The target is YecA family protein from Roseobacteraceae.

Target sequence: MDQSDQELDRLNALLHALPAENMPMALSELDGYIVGVLACPEMIPPSEWLPQVWGETGEAEFPDQQSAEETVGAVMAHYNSVVEAITGSLWVEPIY

Starting nanobody sequence: EVQLVESGGGLVQAGGSLRLSCVASGITSSLDYMAWYRQPPGNERDWVATINYGLKLYADSVKGRFTVSRDNAKNTLYLQMNSLEPEDTATYYCWDYDAGIWGQGTLVTVSS

Predicted complex (target, then binder):
């Protein structure tokens, strides 16, 4: 299994764990969504795009803090990996 | 400098409702990753609820009774508290994970 397959499997599992009634994005929808966000001529910050992953309302109830942090983090990591794939960039991600 | 100011506390009868507000001032970025905590008299500060980029989490003791929410237009975090019980009596604080700061607190007293 290559270096990203385990990460994609985990992300897929985290997305499936989101409340189904909110109609959260599947992994394939997330990929297209991220590409669309990145194609926008203006920068769209995570505060605007990230909540939409959970569903149309941008909100979802979640059972515990660790799982919520892991889910937000996994989506952000995937976003960064798509940035690298699209731009062909060798950029080192900034540490804030 | 970033400051958090809670309001909406007061005295309420058991079974009643209150809505707490937490307003951010200064250069805090968004209130995207916030929590409510409470400190009952003579006790430690306990976690109540968290909002994390739209994901909402609650302590078991408040599930189904409390709702955390954010109004983007007002830069305000809310805690809607329904079906209040005397055990909910505490000073309530908001916490901003990004800024690493607490508010000053607002007192909620629930009488039996």
């Amino acid at each position: 299994m290559d270096q990203s397959d385990q990460e994609l499997d985990r992300l897929n599992a985290l997305l499936h764990a989101l409340p189904a009634e909110n109609m959260p994005m599947a992994l394939s929808e997330l990929d297209g969504y991220i590409v669309g966000v990145l194609a926008c001529p203006e920068m769209i910050p995570p505060s605007e795009w990230l909540p939409q992953v959970w569903g149309e309302t941008g909100e979802a109830e979640f059972p515990d803090q660790q799982s919520a942090e892991e889910t937000v983090g996994a989506v952000m990591a995937h976003y960064n990996s798509v940035v690298e794939a699209i731009t062909g960039s060798l950029w080192v991600e900034p540490i804030y | 400098e970033v400051q958090l100011v809670e309001s909406g506390g007061g005295l309420v009868q058991a079974g009643g409702s209150l809505r707490l507000s937490c307003v951010a001032s200064g250069i805090t970025s968004s209130l995207d990753y916030m929590a409510w905590y409470r400190q009952p008299p003579g006790n430690e500060r306990d976690w109540v609820a968290t909002i994390n980029y739209g994901l909402k989490l609650y302590a078991d003791s408040v599930k189904g009774r409390f709702t955390v929410s954010r109004d983007n237009a007002k830069n305000t975090l809310y805690l809607q508290m329904n079906s209040l019980e005397p055990e909910d009596t505490a000073t309530y604080y908001c916490w901003d994970y990004d800024a690493g700061i607490w508010g000053q607190g607002t007192l909620v007293t629930v009488s039996s």

Every structure and binding effect described below was computed, not measured, and should be read as inference rather than observation.

## Round 1: L57E

The first mutation, L57E, replaced a leucine in the binder's CDR2 with glutamate (residues are counted sequentially along each chain, not by an antibody scheme). Predicted binding was essentially unchanged, and the starting design was kept. L57 had packed against the target's F62, D64, Q65 and A68; E57 reached S67 and A68 instead. Nearby, the binder's Y33 lost its packing on E69, while L55 gained contact with A60. Exchanging a nonpolar side chain for an acidic one moved the contacts without a clear predicted cost.

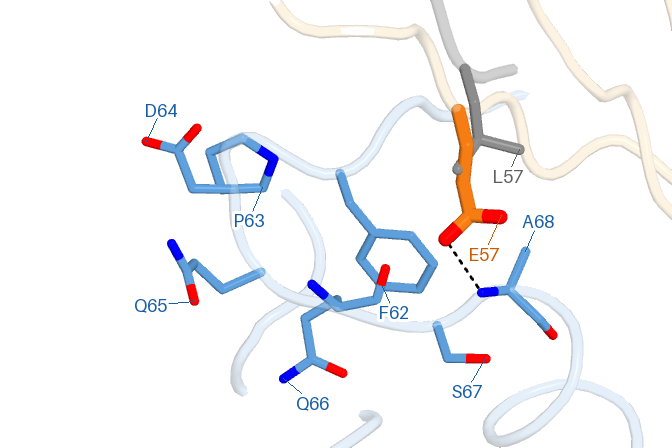
Close-up of L57E, with the old side chain in gray, the new one in orange and target residues F62 to A68 in blue. Only one of the repeated predictions is pictured each time, with dashes for its possible hydrogen bonds; the text follows the consensus of the predictions, so the two can differ.

## Round 2: Y58D

Next came Y58D, also in CDR2, tried on the starting design. It ranked higher, and D58 was carried forward. Y58 had packed on the target's E61, whereas D58 made no lasting contact of its own. The binder's L55, however, now also packed on T71 and V72. Two acidic side chains, D58 and E61, would not be expected to attract, so the local chemistry does not explain the gain.

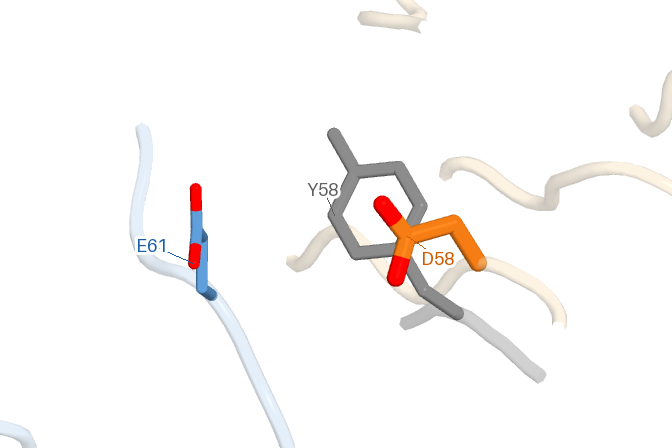
Close-up of Y58D beside target residue E61.

## Round 3: N52R and L55I

Two CDR2 mutations, N52R and L55I, were made together on the working design. The pair was strongly disfavored by the calculation and was dropped. Before the change, N52 only grazed the target's A68, E69 and V72, while L55 packed on W54, F62, A68, T71 and V72. Afterwards the binder could no longer be placed reliably on the target, so there are no new contacts to interpret. Arginine might have been expected to suit acidic E69, but the round cannot show which mutation did the harm.

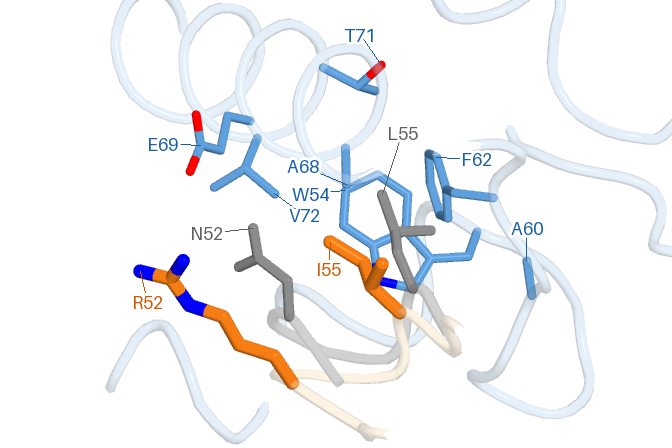
Close-up of N52R and L55I, with target residues including W54, F62, E69 and V72.

## Round 4: Y53F and L55V

Y53F and L55V, again both in CDR2, were then introduced together. The double mutant underperformed the working design in silico by a wide margin and was not kept. Y53 had packed on the target's P46, S47, L50 and V72, and its backbone hydrogen-bonded to W54; L55 had covered W54, F62 and the helix residues A68, T71 and V72. No dependable placement emerged for the variant. Phenylalanine keeps tyrosine's ring but loses its hydroxyl, and valine is smaller than leucine. Either change, or both, could be responsible.

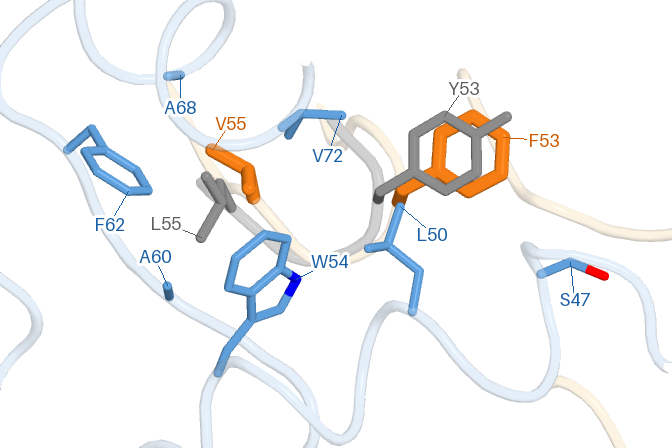
Close-up of Y53F and L55V, with target residues including S47, L50, W54 and F62.

## Round 5: L57K

L57K returned to the CDR2 position of the first round, this time with a positive charge. It was expected to be a weaker binder than the working design, which kept its leucine. L57 had packed on the target's F62, D64 and Q65; K57 packed on P63. The binder's Y33 also lost a hydrogen bond to Q65, although T50 gained packing there. Any attraction between lysine and acidic D64 did not pay off. Losing F62 cannot be the whole story, since L57E had lost it too without a drop.

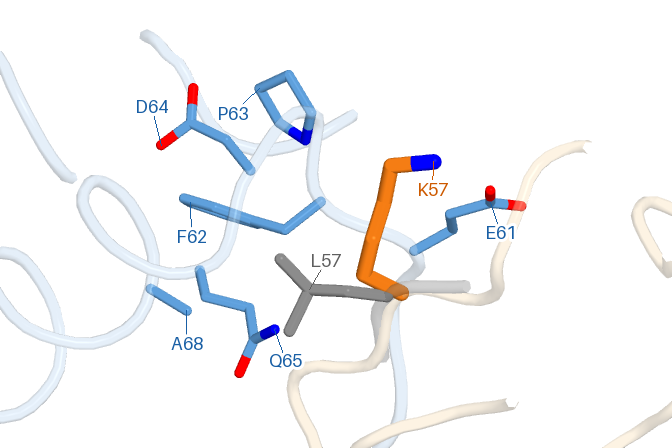
Close-up of L57K, with target residues including E61, F62, P63 and D64.

## Round 6: Y53T

With Y53T, the CDR2 tyrosine was changed alone. Predicted binding was severely reduced, and Y53 stayed. In the working design it packed on the target's P46, S47, L50 and V72, while its backbone hydrogen-bonded to W54. The threonine variant had no trustworthy placement. A likely reason is that threonine, small and without a ring, cannot cover the surface that tyrosine covered. Here the loss belongs to position 53 alone.

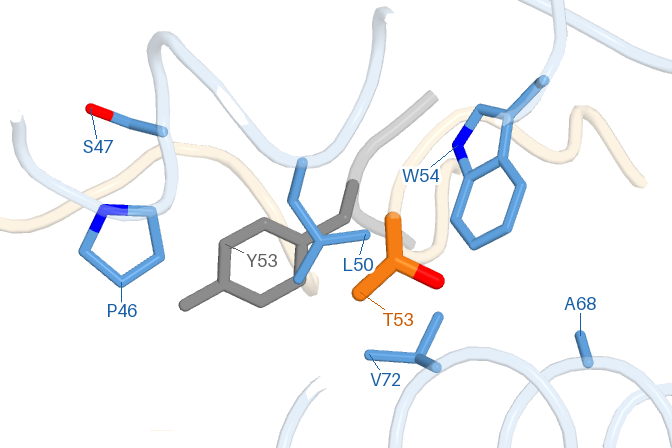
Close-up of Y53T, the variant laid onto the earlier design's pose, with target residues including P46, L50 and W54.

## Round 7: L57V

L57V replaced the CDR2 leucine with a shorter nonpolar residue. It outperformed the working design in silico by a large margin, and V57 was carried forward. Like leucine, valine packed on the target's F62, D64 and Q65. Around it, the binder's W47 packed on Q65, T50 hydrogen-bonded to Q65, and N52 packed on V72, while Y33 lost its hydrogen bond to Q65. The smaller side chain may let its neighbors settle more closely, though the contacts alone do not establish that.

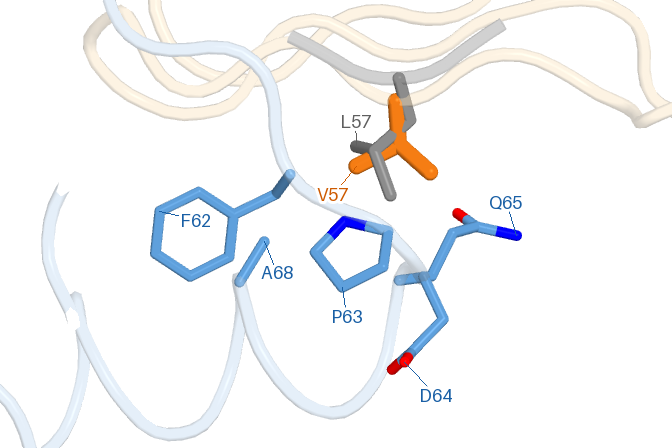
Close-up of L57V, with target residues including F62, D64 and Q65.

## Round 8: Y33E

Y33E moved to CDR1, exchanging a tyrosine for glutamate. The variant ranked lower than the working design and was set aside. Y33 had hydrogen-bonded to the target's E69; E33 instead placed a negative charge close to that same acidic residue. Repulsion between like charges is a plausible reason for the drop. The binder's N52 also lost its packing on V72, while K56 gained contact with E61.

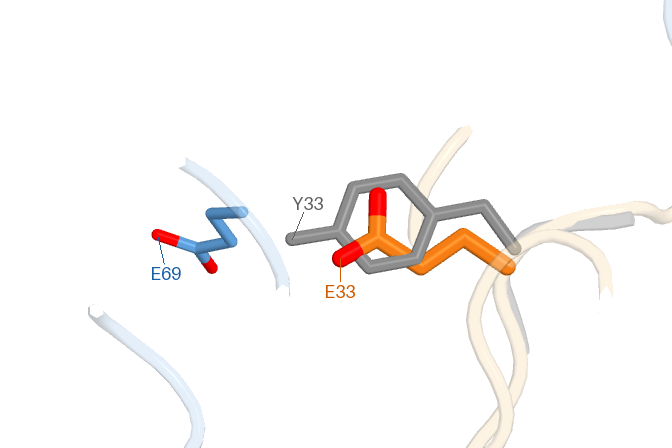
Close-up of Y33E beside target residue E69.

## Round 9: L55A and D58Y

L55A and D58Y were made together in CDR2, the second restoring the original tyrosine. The calculation favored the pair, and both mutations were carried forward. A55 kept packing on the target's W54 and F62 but gave up L55's contacts with A68, T71 and V72. Y58 packed on E61 again, where D58 had made no steady contact. T50 lost its hydrogen bond to Q65, and Y53 its packing on V72. The gain came despite these losses, and it cannot be assigned to either mutation.

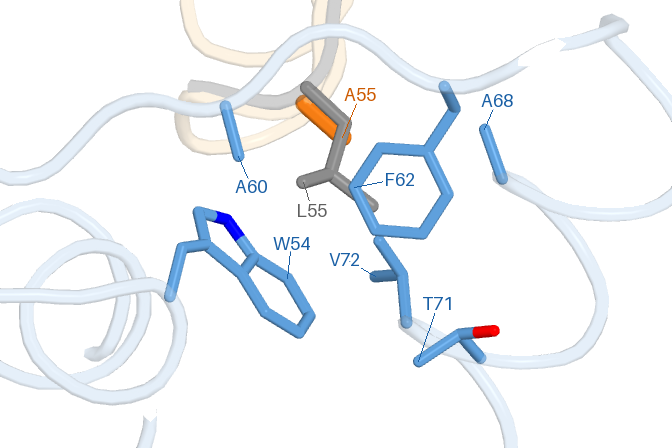
Close-up of L55A, with target residues including W54, F62, A68 and V72.

## Round 10: A55G

A55G removed the small side chain now at position 55 of CDR2. Predicted binding fell sharply, and alanine was retained. A55 had packed on the target's W54 and F62, but G55 made only marginal contact with W54, A60 and F62. The result suggests that even one methyl group matters against these aromatic residues.

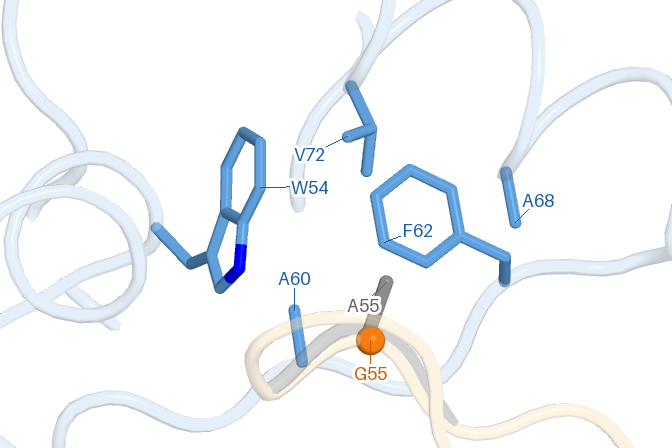
Close-up of A55G, with target residues including W54, A60 and F62.

## Round 11: S30D and N52L

S30D in CDR1 was combined with N52L in CDR2. The double mutant ranked level with the working design, which was left as it was. S30 and D30 both merely brushed the target's S47. L52 packed on E69 as well as V72, whereas N52 had packed only on V72. Y33 and T50 gained hydrogen bonds to Q65, and T50 also packed there, but W47 lost its packing on that residue. These gains brought no predicted benefit overall, and the separate effects of the mutations remain unknown.

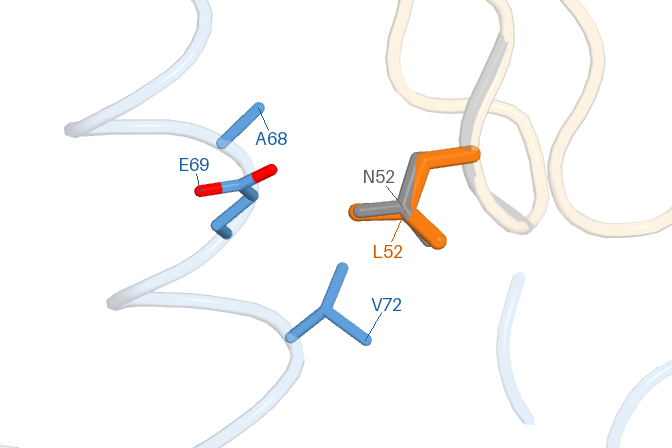
Close-up of N52L, with target residues A68, E69 and V72.

## Round 12: A55I

A55I placed a larger, branched nonpolar side chain at the same CDR2 position. It was expected to be a much weaker binder, and A55 remained in the working design. Isoleucine still packed on the target's W54 and F62 and added A68, T71 and V72. More contact therefore did not mean better predicted binding. One inference is that the extra bulk is poorly accommodated here.

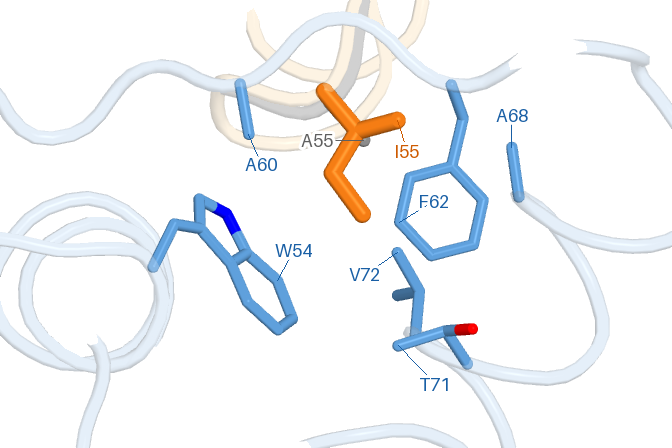
Close-up of A55I, with target residues including W54, F62, T71 and V72.

## Round 13: N52E

N52E gave CDR2 an acidic residue in place of a neutral one. It underperformed the working design in silico and was not adopted. Both N52 and E52 packed on the target's V72. The binder's K63 gained a side-chain hydrogen bond to the backbone of the target's P63, but W47 lost its packing on Q65. Negative charge near the target's E69 is a plausible source of the penalty.

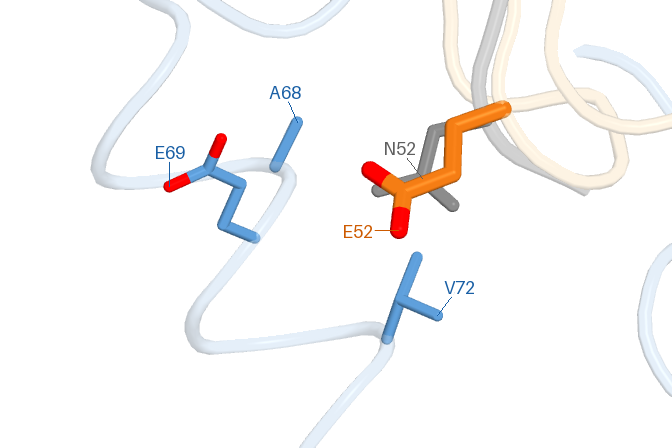
Close-up of N52E, with target residues A68, E69 and V72.

## Round 14: D32T and Y97R

D32T in CDR1 and Y97R in CDR3 were tested together. Predicted binding held steady, so neither was carried forward. D32 and T32 both packed on the target's S47. Y97 had only skimmed Q65, and R97 made no lasting contact. Elsewhere in the binder, I51 gained packing on E59, K56 on A60, and R70 a backbone hydrogen bond to E59. Since the original side chains contributed little that was lost, the level result is unsurprising.

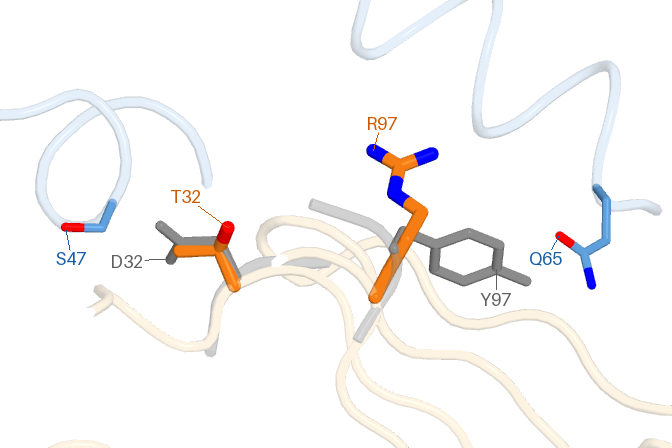
Close-up of D32T and Y97R, with target residues S47 and Q65.

## Round 15: N52I and A55I

N52I and A55I put two isoleucines into CDR2. The pair was disfavored by the calculation, and the working design stood. I52 packed on the target's E69 and V72, while I55 packed on W54, F62 and A68. Y33 regained a hydrogen bond to Q65 and packing on E69, and T50 hydrogen-bonded to Q65, but W47 lost contact there. A55I had already done badly alone, so bulk at position 55 may again be the burden; the contribution of N52I is not isolated.

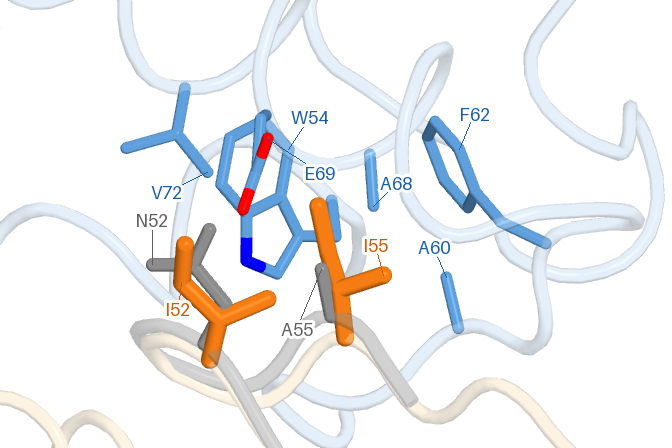
Close-up of N52I and A55I, with target residues including W54, F62, E69 and V72.

## Round 16: G54F

G54F exchanged the CDR2 glycine for a large aromatic residue. It ranked far below the working design, and G54 was kept. The glycine's backbone had hydrogen-bonded with the backbone of the target's A60. With F54, no reliable placement was found. A large side chain probably does not fit where glycine had none.

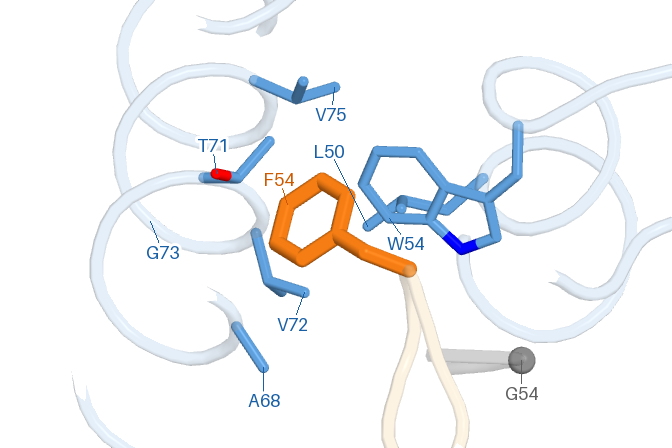
Close-up of G54F, the variant laid onto the earlier design's pose, with target residues including L50, W54 and V72.

## Round 17: Y53G and Y58R

Y53G and Y58R were introduced together in CDR2. Predicted binding was drastically reduced, and both tyrosines stayed. Y53 had packed on the target's P46, S47 and L50, with a backbone hydrogen bond to W54, and Y58 had packed on E61. The variant could not be positioned with confidence. Loss of the ring at 53 is a likely contributor, given Y53T, but the effect of Y58R cannot be separated.

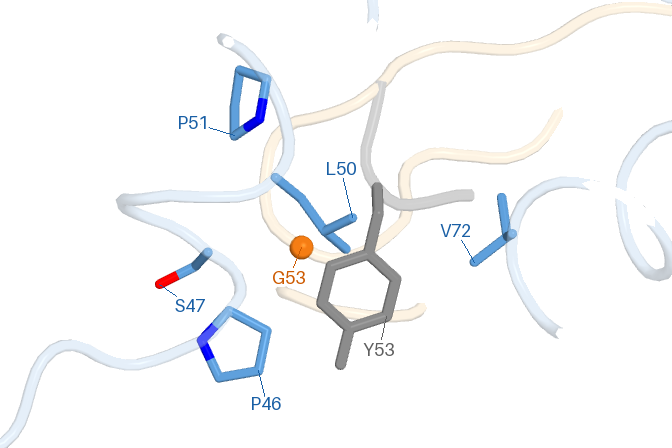
Close-up of Y53G, with target residues including P46, S47, L50 and P51.

## The final design

The best design overall was the one reached in round 9. It differs from the start by L55A and L57V, with Y58 restored, and it ranked far higher than the starting design.

Final nanobody sequence: EVQLVESGGGLVQAGGSLRLSCVASGITSSLDYMAWYRQPPGNERDWVATINYGAKVYADSVKGRFTVSRDNAKNTLYLQMNSLEPEDTATYYCWDYDAGIWGQGTLVTVSS

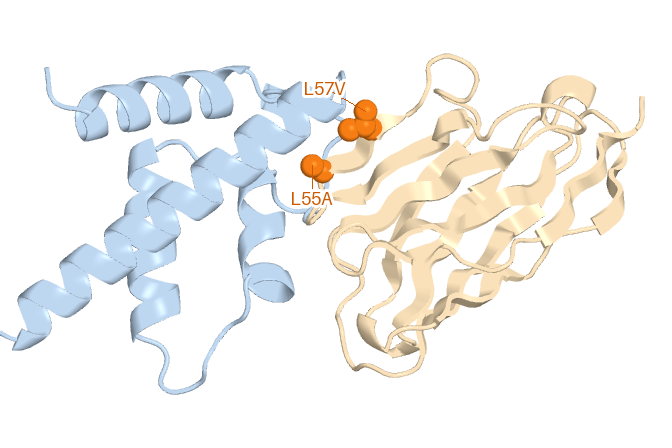
The whole final complex, target in pale blue and binder in pale orange, with side chains that differ from the start shown as orange spheres.

## What this target wants from a binder

The predictions favor a CDR2-centered interface. Position 53 wants tyrosine against P46, S47 and L50: threonine failed alone, while phenylalanine and glycine failed only in combinations. Position 54 favors glycine, whose backbone pairs with A60. Position 55 favors a small nonpolar side chain against W54 and F62; alanine suited it, while glycine was too little and isoleucine apparently too much. At 57, compact nonpolar valine did best, lysine did worse than leucine, and glutamate merely matched it. K56, never varied, forms a salt bridge with E59.

Near E69, acidic residues at 33 and 52 are best avoided; tyrosine and asparagine served there. Position 58 remains unsettled, since aspartate helped in one setting and tyrosine returned alongside L55A in another. Positions 30, 32 and 97 appear tolerant, though they were tested only in pairs. Above all, added contacts did not guarantee better predicted binding: fit and charge deserve equal attention.